# A nanobody against an Aquaspirillaceae VRR-NUC protein

The surface covered by this nanobody combined a patch of strands, the loops adjoining them and a helical stretch nearer the target's C terminus. The target was a VRR-NUC domain-containing protein from Aquaspirillaceae, possibly represented by just one domain. All structures and outcomes here were computed, and none was confirmed by experiment.

Target sequence: MSTVIREGKLALHFAEGWQAVKWDEQAWYRDGNALGSRIKGMDVVALGPDGQHWWIELKDCLGYETENLPRLTAADPVQVQTANTWLKDNQLDQLVCAKRKKLFIGDELLEKLVGTVAGLAAAARQASQDARAQEVAAFATAPTPGCPWSIALLLGGESREFKRMAGRLKSKLDQRLHAFGVFCYVVNETVAAPQQPWTVERMAS

Starting nanobody: QVQLQESGGGLVQPGGSLRLSCAASGTDVSVYQMGWYRQAPGKERELVASILPRGSTYYAESVEGRFTISRDNVKNTLYLQMNSLKPEDTAMYYCRDFYHQSWGQGTQVTVSS

Here is the predicted structure of the unmutated complex.
Amino acid sequence: MSTVIREGKLALHFAEGWQAVKWDEQAWYRDGNALGSRIKGMDVVALGPDGQHWWIELKDCLGYETENLPRLTAADPVQVQTANTWLKDNQLDQLVCAKRKKLFIGDELLEKLVGTVAGLAAAARQASQDARAQEVAAFATAPTPGCPWSIALLLGGESREFKRMAGRLKSKLDQRLHAFGVFCYVVNETVAAPQQPWTVERMAS
Amino acid sequence: QVQLQESGGGLVQPGGSLRLSCAASGTDVSVYQMGWYRQAPGKERELVASILPRGSTYYAESVEGRFTISRDNVKNTLYLQMNSLKPEDTAMYYCRDFYHQSWGQGTQVTVSS
Repeated sequence: MSTVIREGKLALHFAEGWQAVKWDEQAWYRDGNALGSRIKGMDVVALGPDGQHWWIELKDCLGYETENLPRLTAADPVQVQTANTWLKDNQLDQLVCAKRKKLFIGDELLEKLVGTVAGLAAAARQASQDARAQEVAAFATAPTPGCPWSIALLLGGESREFKRMAGRLKSKLDQRLHAFGVFCYVVNETVAAPQQPWTVERMAS
Repeated sequence: QVQLQESGGGLVQPGGSLRLSCAASGTDVSVYQMGWYRQAPGKERELVASILPRGSTYYAESVEGRFTISRDNVKNTLYLQMNSLKPEDTAMYYCRDFYHQSWGQGTQVTVSS
């Protein structure tokens, strides 16, 4: 049996033997005061038949390309830089700093990866005592030595320059995630990672 | 500590059947991904079958339709039912707990006329 994960207008079709869940919709993550209001999480976690993992962050950018462009650049906008210069000039920079409202997508992905590792480690610890934890505990093995672990940033939407942009973004993600020993990929509906065990379908508009 | 003890191997003629068992302790076969691997002499260890916590199963192409992975959550035991055995199925068979990265000692299966 194949697993299909739907997020908005995109459907992810996993190969046979794969099990995937929307992590941010799991009762363990979402319910109560355990995690969801305090810790960021990846959209999808998937576990393959040889113990391999794919974690997927999905950003459907179709129709919102202009709004998403600033998030694809690691440097702060000039306006944020100017505000911080003003704070320094007025001797307020020890108390206050200006920050962009939405993070660079690579920094956000790092936060979501770290939060997902923590949430799954907690689930593995509580699996014998909490049925919600038991439902997701198997996904906690991704950071285990020798376990193949891939991270995909799925940027839904058309782009004539996608491969160049994806290559630059992948370099920034690799730098941020190096310590985890993962491979990062930037993909869309038509450009897939090598040996990707899932496919993307854009459902009718 | 996780302990995995395989049993049920042996000598069988082509076309025969065997059922392997993997008794587990220190882990929970219902919570974690479990699998069977095999290693023939001079070859690398290969995945034969895998079962994920929500019941999804996987089989290597060489055994699909002939082998069935299952588990008994009460006995905390993993099984591999092997039917229509062929000489190329001859190998040491290992049980694996993917969460703890634990392996059993193996049980020998020999298929020969």

Numbering runs sequentially along each chain rather than following an antibody scheme. Every edit was made in the binder, on the running best.

## The target's P49 loop and its surroundings

The first step was Q33K+S56Y. Binder Q33, in CDR1, lay against target L47 and hydrogen-bonded to the backbone of target G48 and P49, while S56 in CDR2 only grazed target W18. Given these edits, the model expected greatly diminished binding. It could not place the variant reliably, so no new contacts could be read. Lysine may have brought charge into a partly nonpolar spot, or tyrosine may have been too bulky.

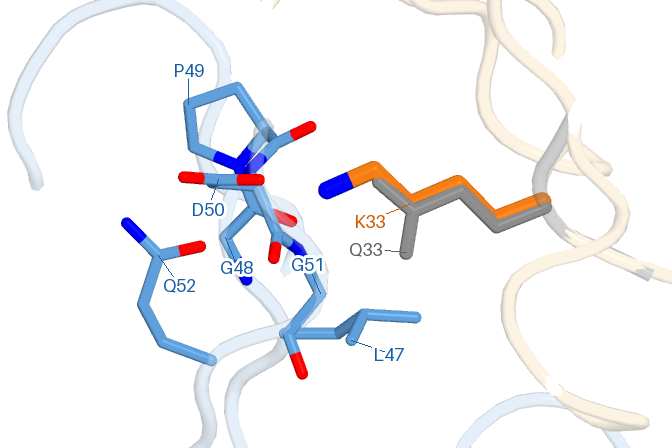
Q33K beside target L47, G48 and P49, with the old side chain in gray, the new one in orange and target residues in blue. Each close-up shows one of several predicted models, with close polar atoms joined by dashes; the description keeps to bonds found in a majority of the models.

S50G+L52I+P53D changed CDR2. Binder S50 touched target P49 and hydrogen-bonded to its backbone, L52 rested on target Q19 and L47, and P53 met target A138. Against the running best, predicted binding was far weaker, with no dependable pose. Glycine removed a hydroxyl, isoleucine moved the branch point toward the backbone, and aspartate replaced a rigid ring with a charge. Any of these could have mattered.

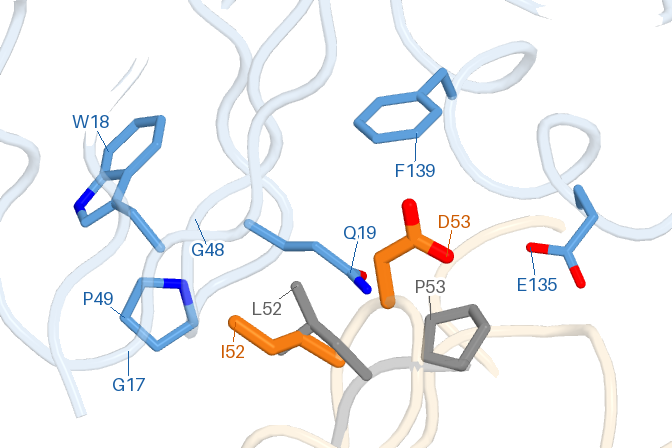
L52I and P53D near target Q19, P49 and E135.

Next came V31S+R54Y+Y58R. Binder V31 contacted target Q134, R54 lay on target Q19 and formed a salt bridge with E135, and Y58 covered target G17 and P49. Modelled binding was much worse than that of the running best, and its geometry was uncertain. Losing both the polar link to the helix and the ring over the proline was a plausible cause.

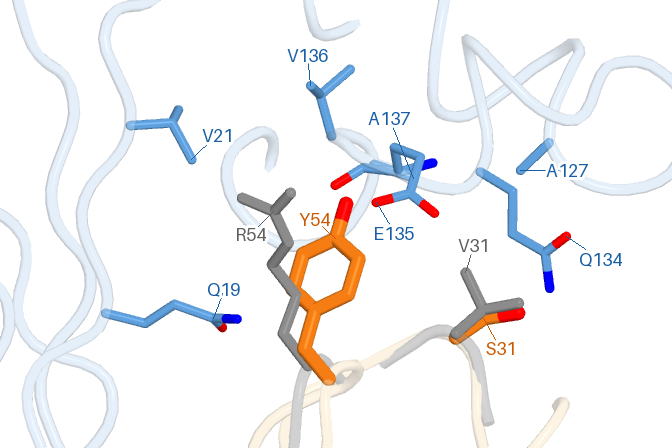
R54Y and V31S near target Q19, Q134 and E135.

In Y32K+L52I+Y58K, binder Y32 had only brushed target A124 and A137, while L52 and Y58 held the contacts just described. The variant was predicted to associate far less readily and found no reliable placement. Lysines were probably poor substitutes for rings facing alanine, glycine and proline, although the isoleucine could also have contributed.

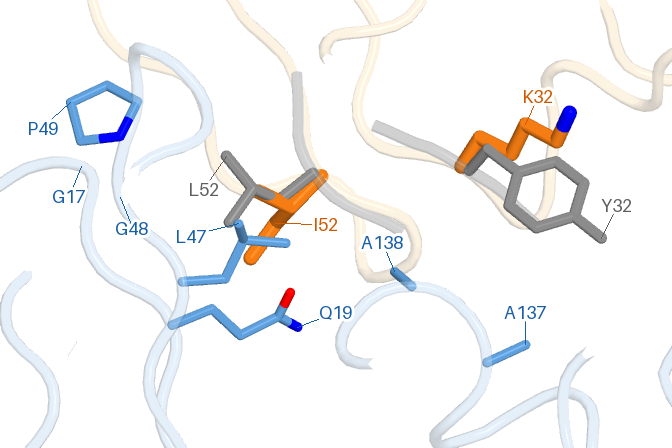
L52I and Y32K near target Q19, L47, A137 and A138.

## CDR2 and CDR3, from the strands to the helices

L52F+Y99S replaced the binder leucine on target Q19 and L47, along with the CDR3 tyrosine on target A124 and T141. The model expected improved binding, and this became the running best. Binder F52 kept the leucine's partners and added target G48, while the backbone of S99 hydrogen-bonded to target T144.

Other contacts shifted too. Binder V31 moved from target Q134 to A127, and binder Y32 settled on target T141. Binder Y37 lost its hydrogen bond to target D50, and binder S50 stopped packing against target P49 but kept its hydrogen bond. The broad ring may have covered the strands better while the smaller serine made room for Y32, but the two effects were not separated.

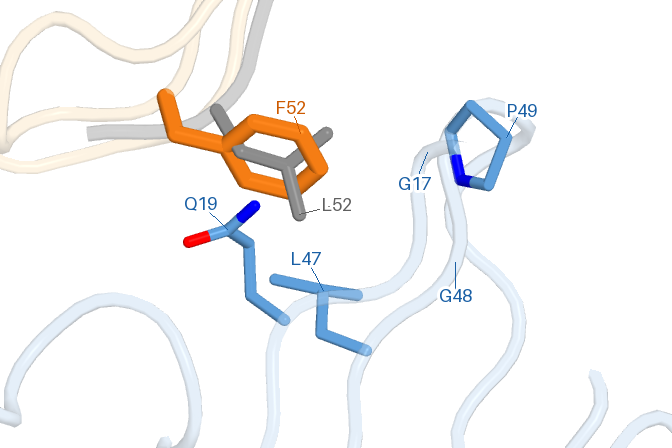
L52F beside target Q19, L47 and G48.

The following step, R54N+F98K, altered the binder's salt bridge to target E135 and its CDR3 ring on target D50 and G51. Predicted binding was far weaker than for the running best, without a trustworthy pose. Lysine might have paired with the aspartate, but it lacked a flat face to lay against glycine. Asparagine may also have been too short to reach the helix.

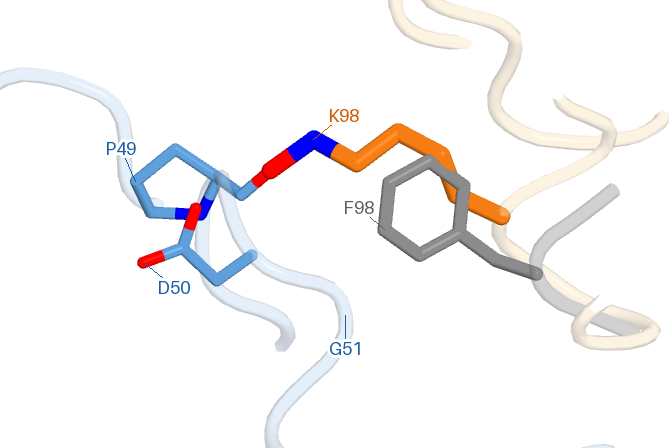
F98K beside target P49, D50 and G51.

S30N+Y32R+Y58R involved binder S30, whose backbone hydrogen-bonded to target Q134, Y32 on target T141, and Y58 on target G17 and P49. Computed binding was much worse, and the complex was poorly defined. Exchanging rings for flexible, charged chains probably sacrificed packing. The backbone contact gave no clear reason to blame S30N.

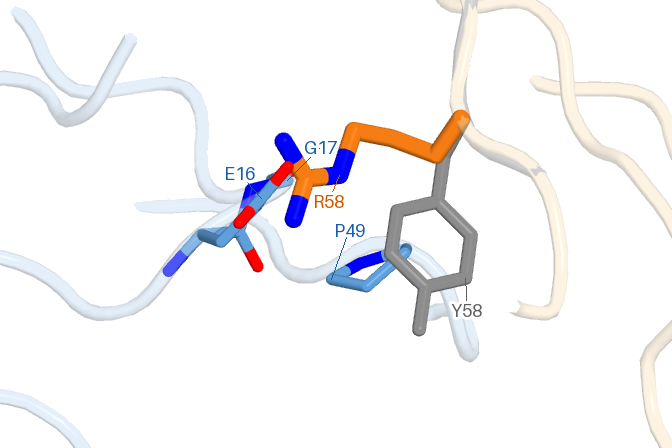
Y58R beside target E16, G17 and P49.

F52N+R54F swapped the polar and aromatic character of nearby CDR2 positions. Binder F52 had covered target Q19, L47 and G48, and R54 had paired with target E135. The variant was expected to associate much less readily, and no convincing pose emerged. Asparagine likely offered the target leucine too little nonpolar surface, and a phenylalanine side chain could not hydrogen-bond to the helix.

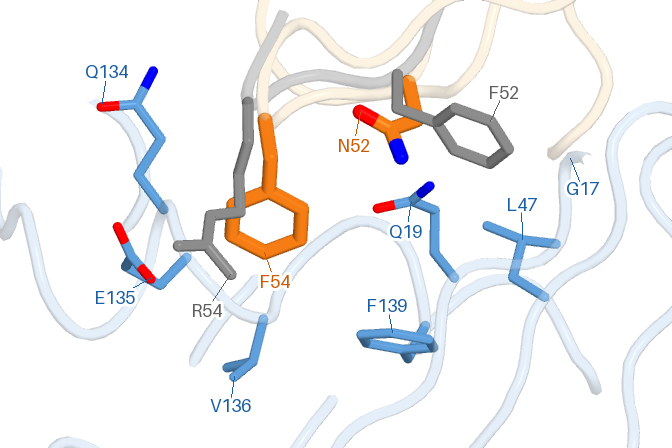
F52N and R54F near target Q19, L47 and E135.

S50I+R54N+F98S changed the binder residues meeting the target's P49 backbone, E135 and the D50–G51 turn, respectively. The model expected sharply diminished binding and could not settle on a placement. Isoleucine may have crowded the proline while serine left the turn uncovered. R54N again came with a change at binder position 98, so its own effect remained unknown.

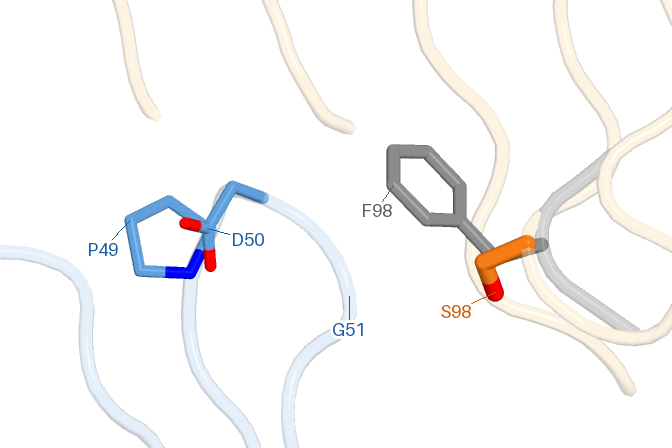
F98S beside target P49, D50 and G51.

## CDR1 and the edge of CDR2

Y32F+Q33M edited neighbors in CDR1. Binder Y32 rested on target T141, and Q33 touched target L47 while hydrogen-bonding to the backbone of target G48 and P49. Predicted binding was stronger, and both edits were carried forward. Binder F32 now met target A124 as well as T141, and M33 packed against target L47 and P49. Binder F52 traded target G48 for P49, and binder Q101 gained contact with target T144. Nonpolar packing apparently outweighed the glutamine's lost hydrogen bonds, though neither edit was tried alone.

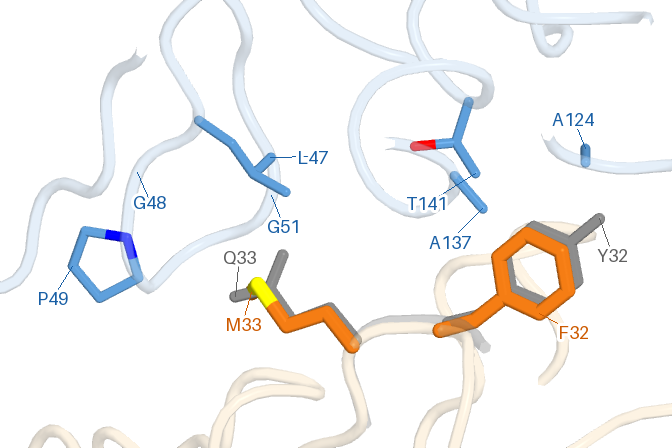
Q33M and Y32F near target L47, P49, A124 and T141.

With F52I+S56A+S99T, the old binder residues were F52 on target Q19, L47 and P49, S56 just reaching target Q19, and S99 lightly touching target T141 and T144. Modelled binding was far worse than that of the running best, with no secure pose. Isoleucine at binder position 52 had accompanied a large predicted loss each time, suggesting a poor fit, though always alongside other edits.

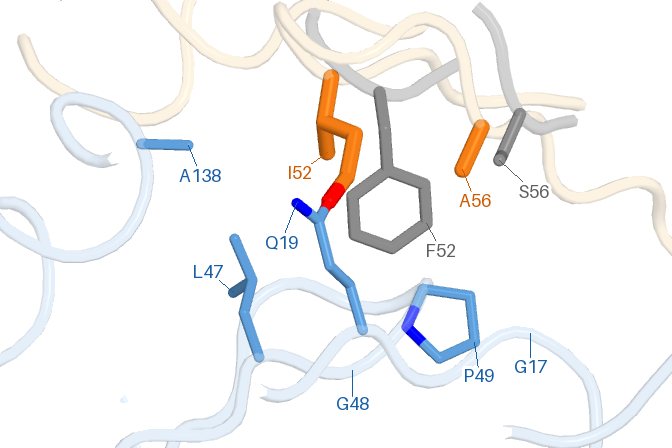
F52I and S56A near target Q19, L47 and P49.

R54Q+S56A+H100R replaced the binder's salt bridge partner for target E135 and residues that skimmed target Q19 and T144, respectively. This variant was predicted to associate more readily and became the running best. Binder Q54 hydrogen-bonded to the backbone of target E135, A56 still only grazed target Q19, and R100 made no consistent contact. The salt bridge was evidently dispensable in this combination, and S56A was tolerated. The contacts did not clearly explain the gain.

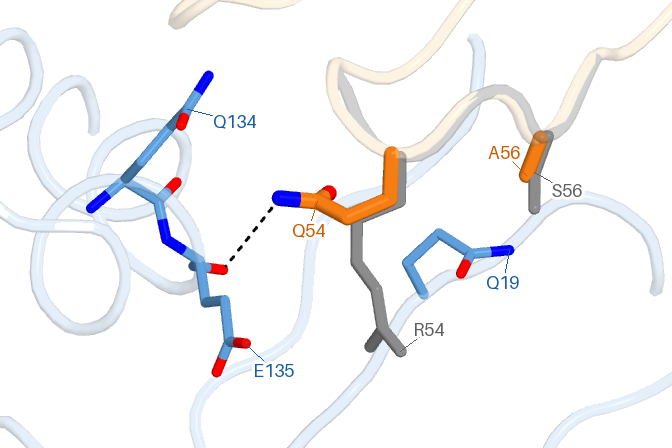
R54Q and S56A near target Q19, Q134 and E135.

## Contacts around target T141 and P49

F32Y+F52L restored starting residues where binder F32 met target A124 and T141 and binder F52 met target Q19, L47 and P49. The model expected greatly diminished binding and gave no reliable pose. Both residues had been accommodated in the starting design, so the interface may have come to depend on one or both phenylalanines as their neighbors changed.

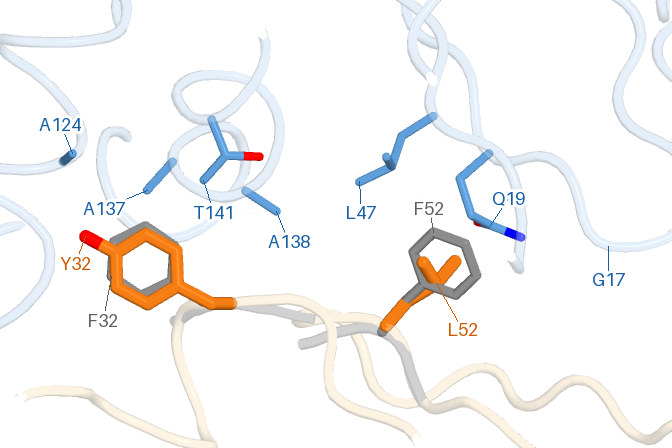
F52L and F32Y near target Q19, L47, A124 and T141.

S30N+S50F+Y58A affected the binder's hydrogen bonds to target Q134 and the target P49 backbone, plus its ring over target E16, G17 and P49. Against the running best, predicted binding was far weaker, and the placement was unresolved. Phenylalanine may have overfilled the serine's space beside the proline, while alanine offered little to cover it.

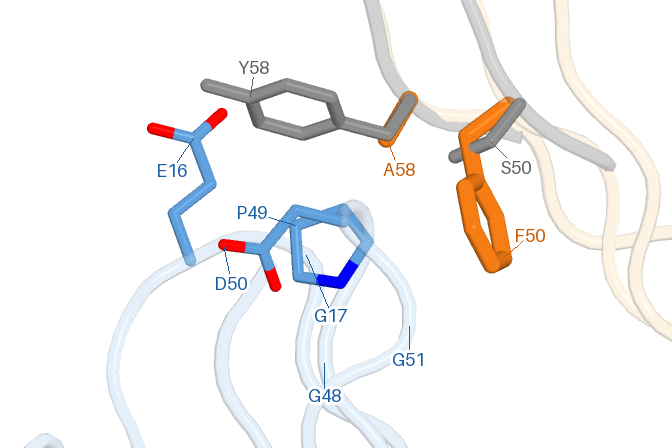
Y58A and S50F near target E16, G17 and P49.

F32Y+Y58N added a hydroxyl to the binder ring on target A124 and T141 and removed the ring on target E16, G17 and P49. Computed binding was much worse, with no dependable pose. Losing the ring seemed the likelier cause, since every replacement of binder Y58 had come with a large predicted drop. However, F32Y had also appeared in the earlier reversion and could have shared responsibility.

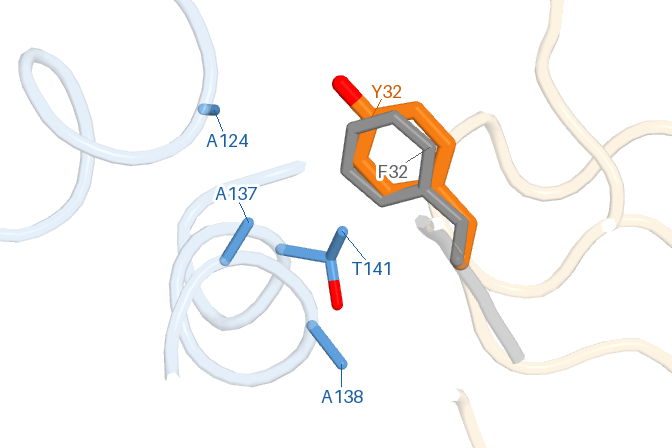
F32Y beside target A124, A137, A138 and T141.

## The interface as a whole

The best design carried Y32F+Q33M+L52F+R54Q+S56A+Y99S+H100R. It was predicted to bind far better than the starting nanobody, with a confidently modelled interface.

Final nanobody: QVQLQESGGGLVQPGGSLRLSCAASGTDVSVFMMGWYRQAPGKERELVASIFPQGATYYAESVEGRFTISRDNVKNTLYLQMNSLKPEDTAMYYCRDFSRQSWGQGTQVTVSS

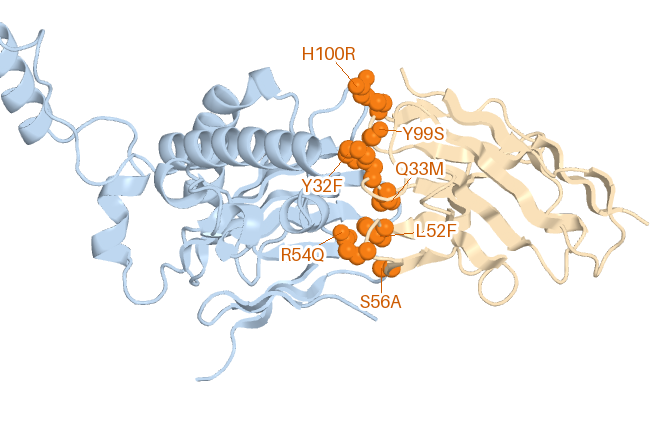
The whole final complex, with the target in pale blue, the binder in pale orange and side chains that differ from the start as orange spheres.

The predictions favored nonpolar and aromatic cover around target L47 and P49: methionine at binder position 33, phenylalanine at 52 and tyrosine at 58. Binder S50 supplied a small hydrogen-bonding side chain beside the proline. Binder F98 covered target D50 and G51, and the binder's framework L47 met target P49 and D50.

On the helical side, the predictions favored binder F32 against target A124 and T141, with compact V31 and P53 meeting target A127 and A138. Binder position 54 suited a long polar side chain, arginine or glutamine, that could reach target E135. The backbone of binder S30 bonded to target Q134, and binder Q101 engaged target T144 and C147.

The predictions argued against positive charges at binder positions 32, 33, 58 and 98, against isoleucine or asparagine at 52, against aromatic rings at 54, and against replacing S50 or giving up the rings at 58 and 98. Because every step combined edits, these were preferences inferred from groups of changes rather than isolated effects.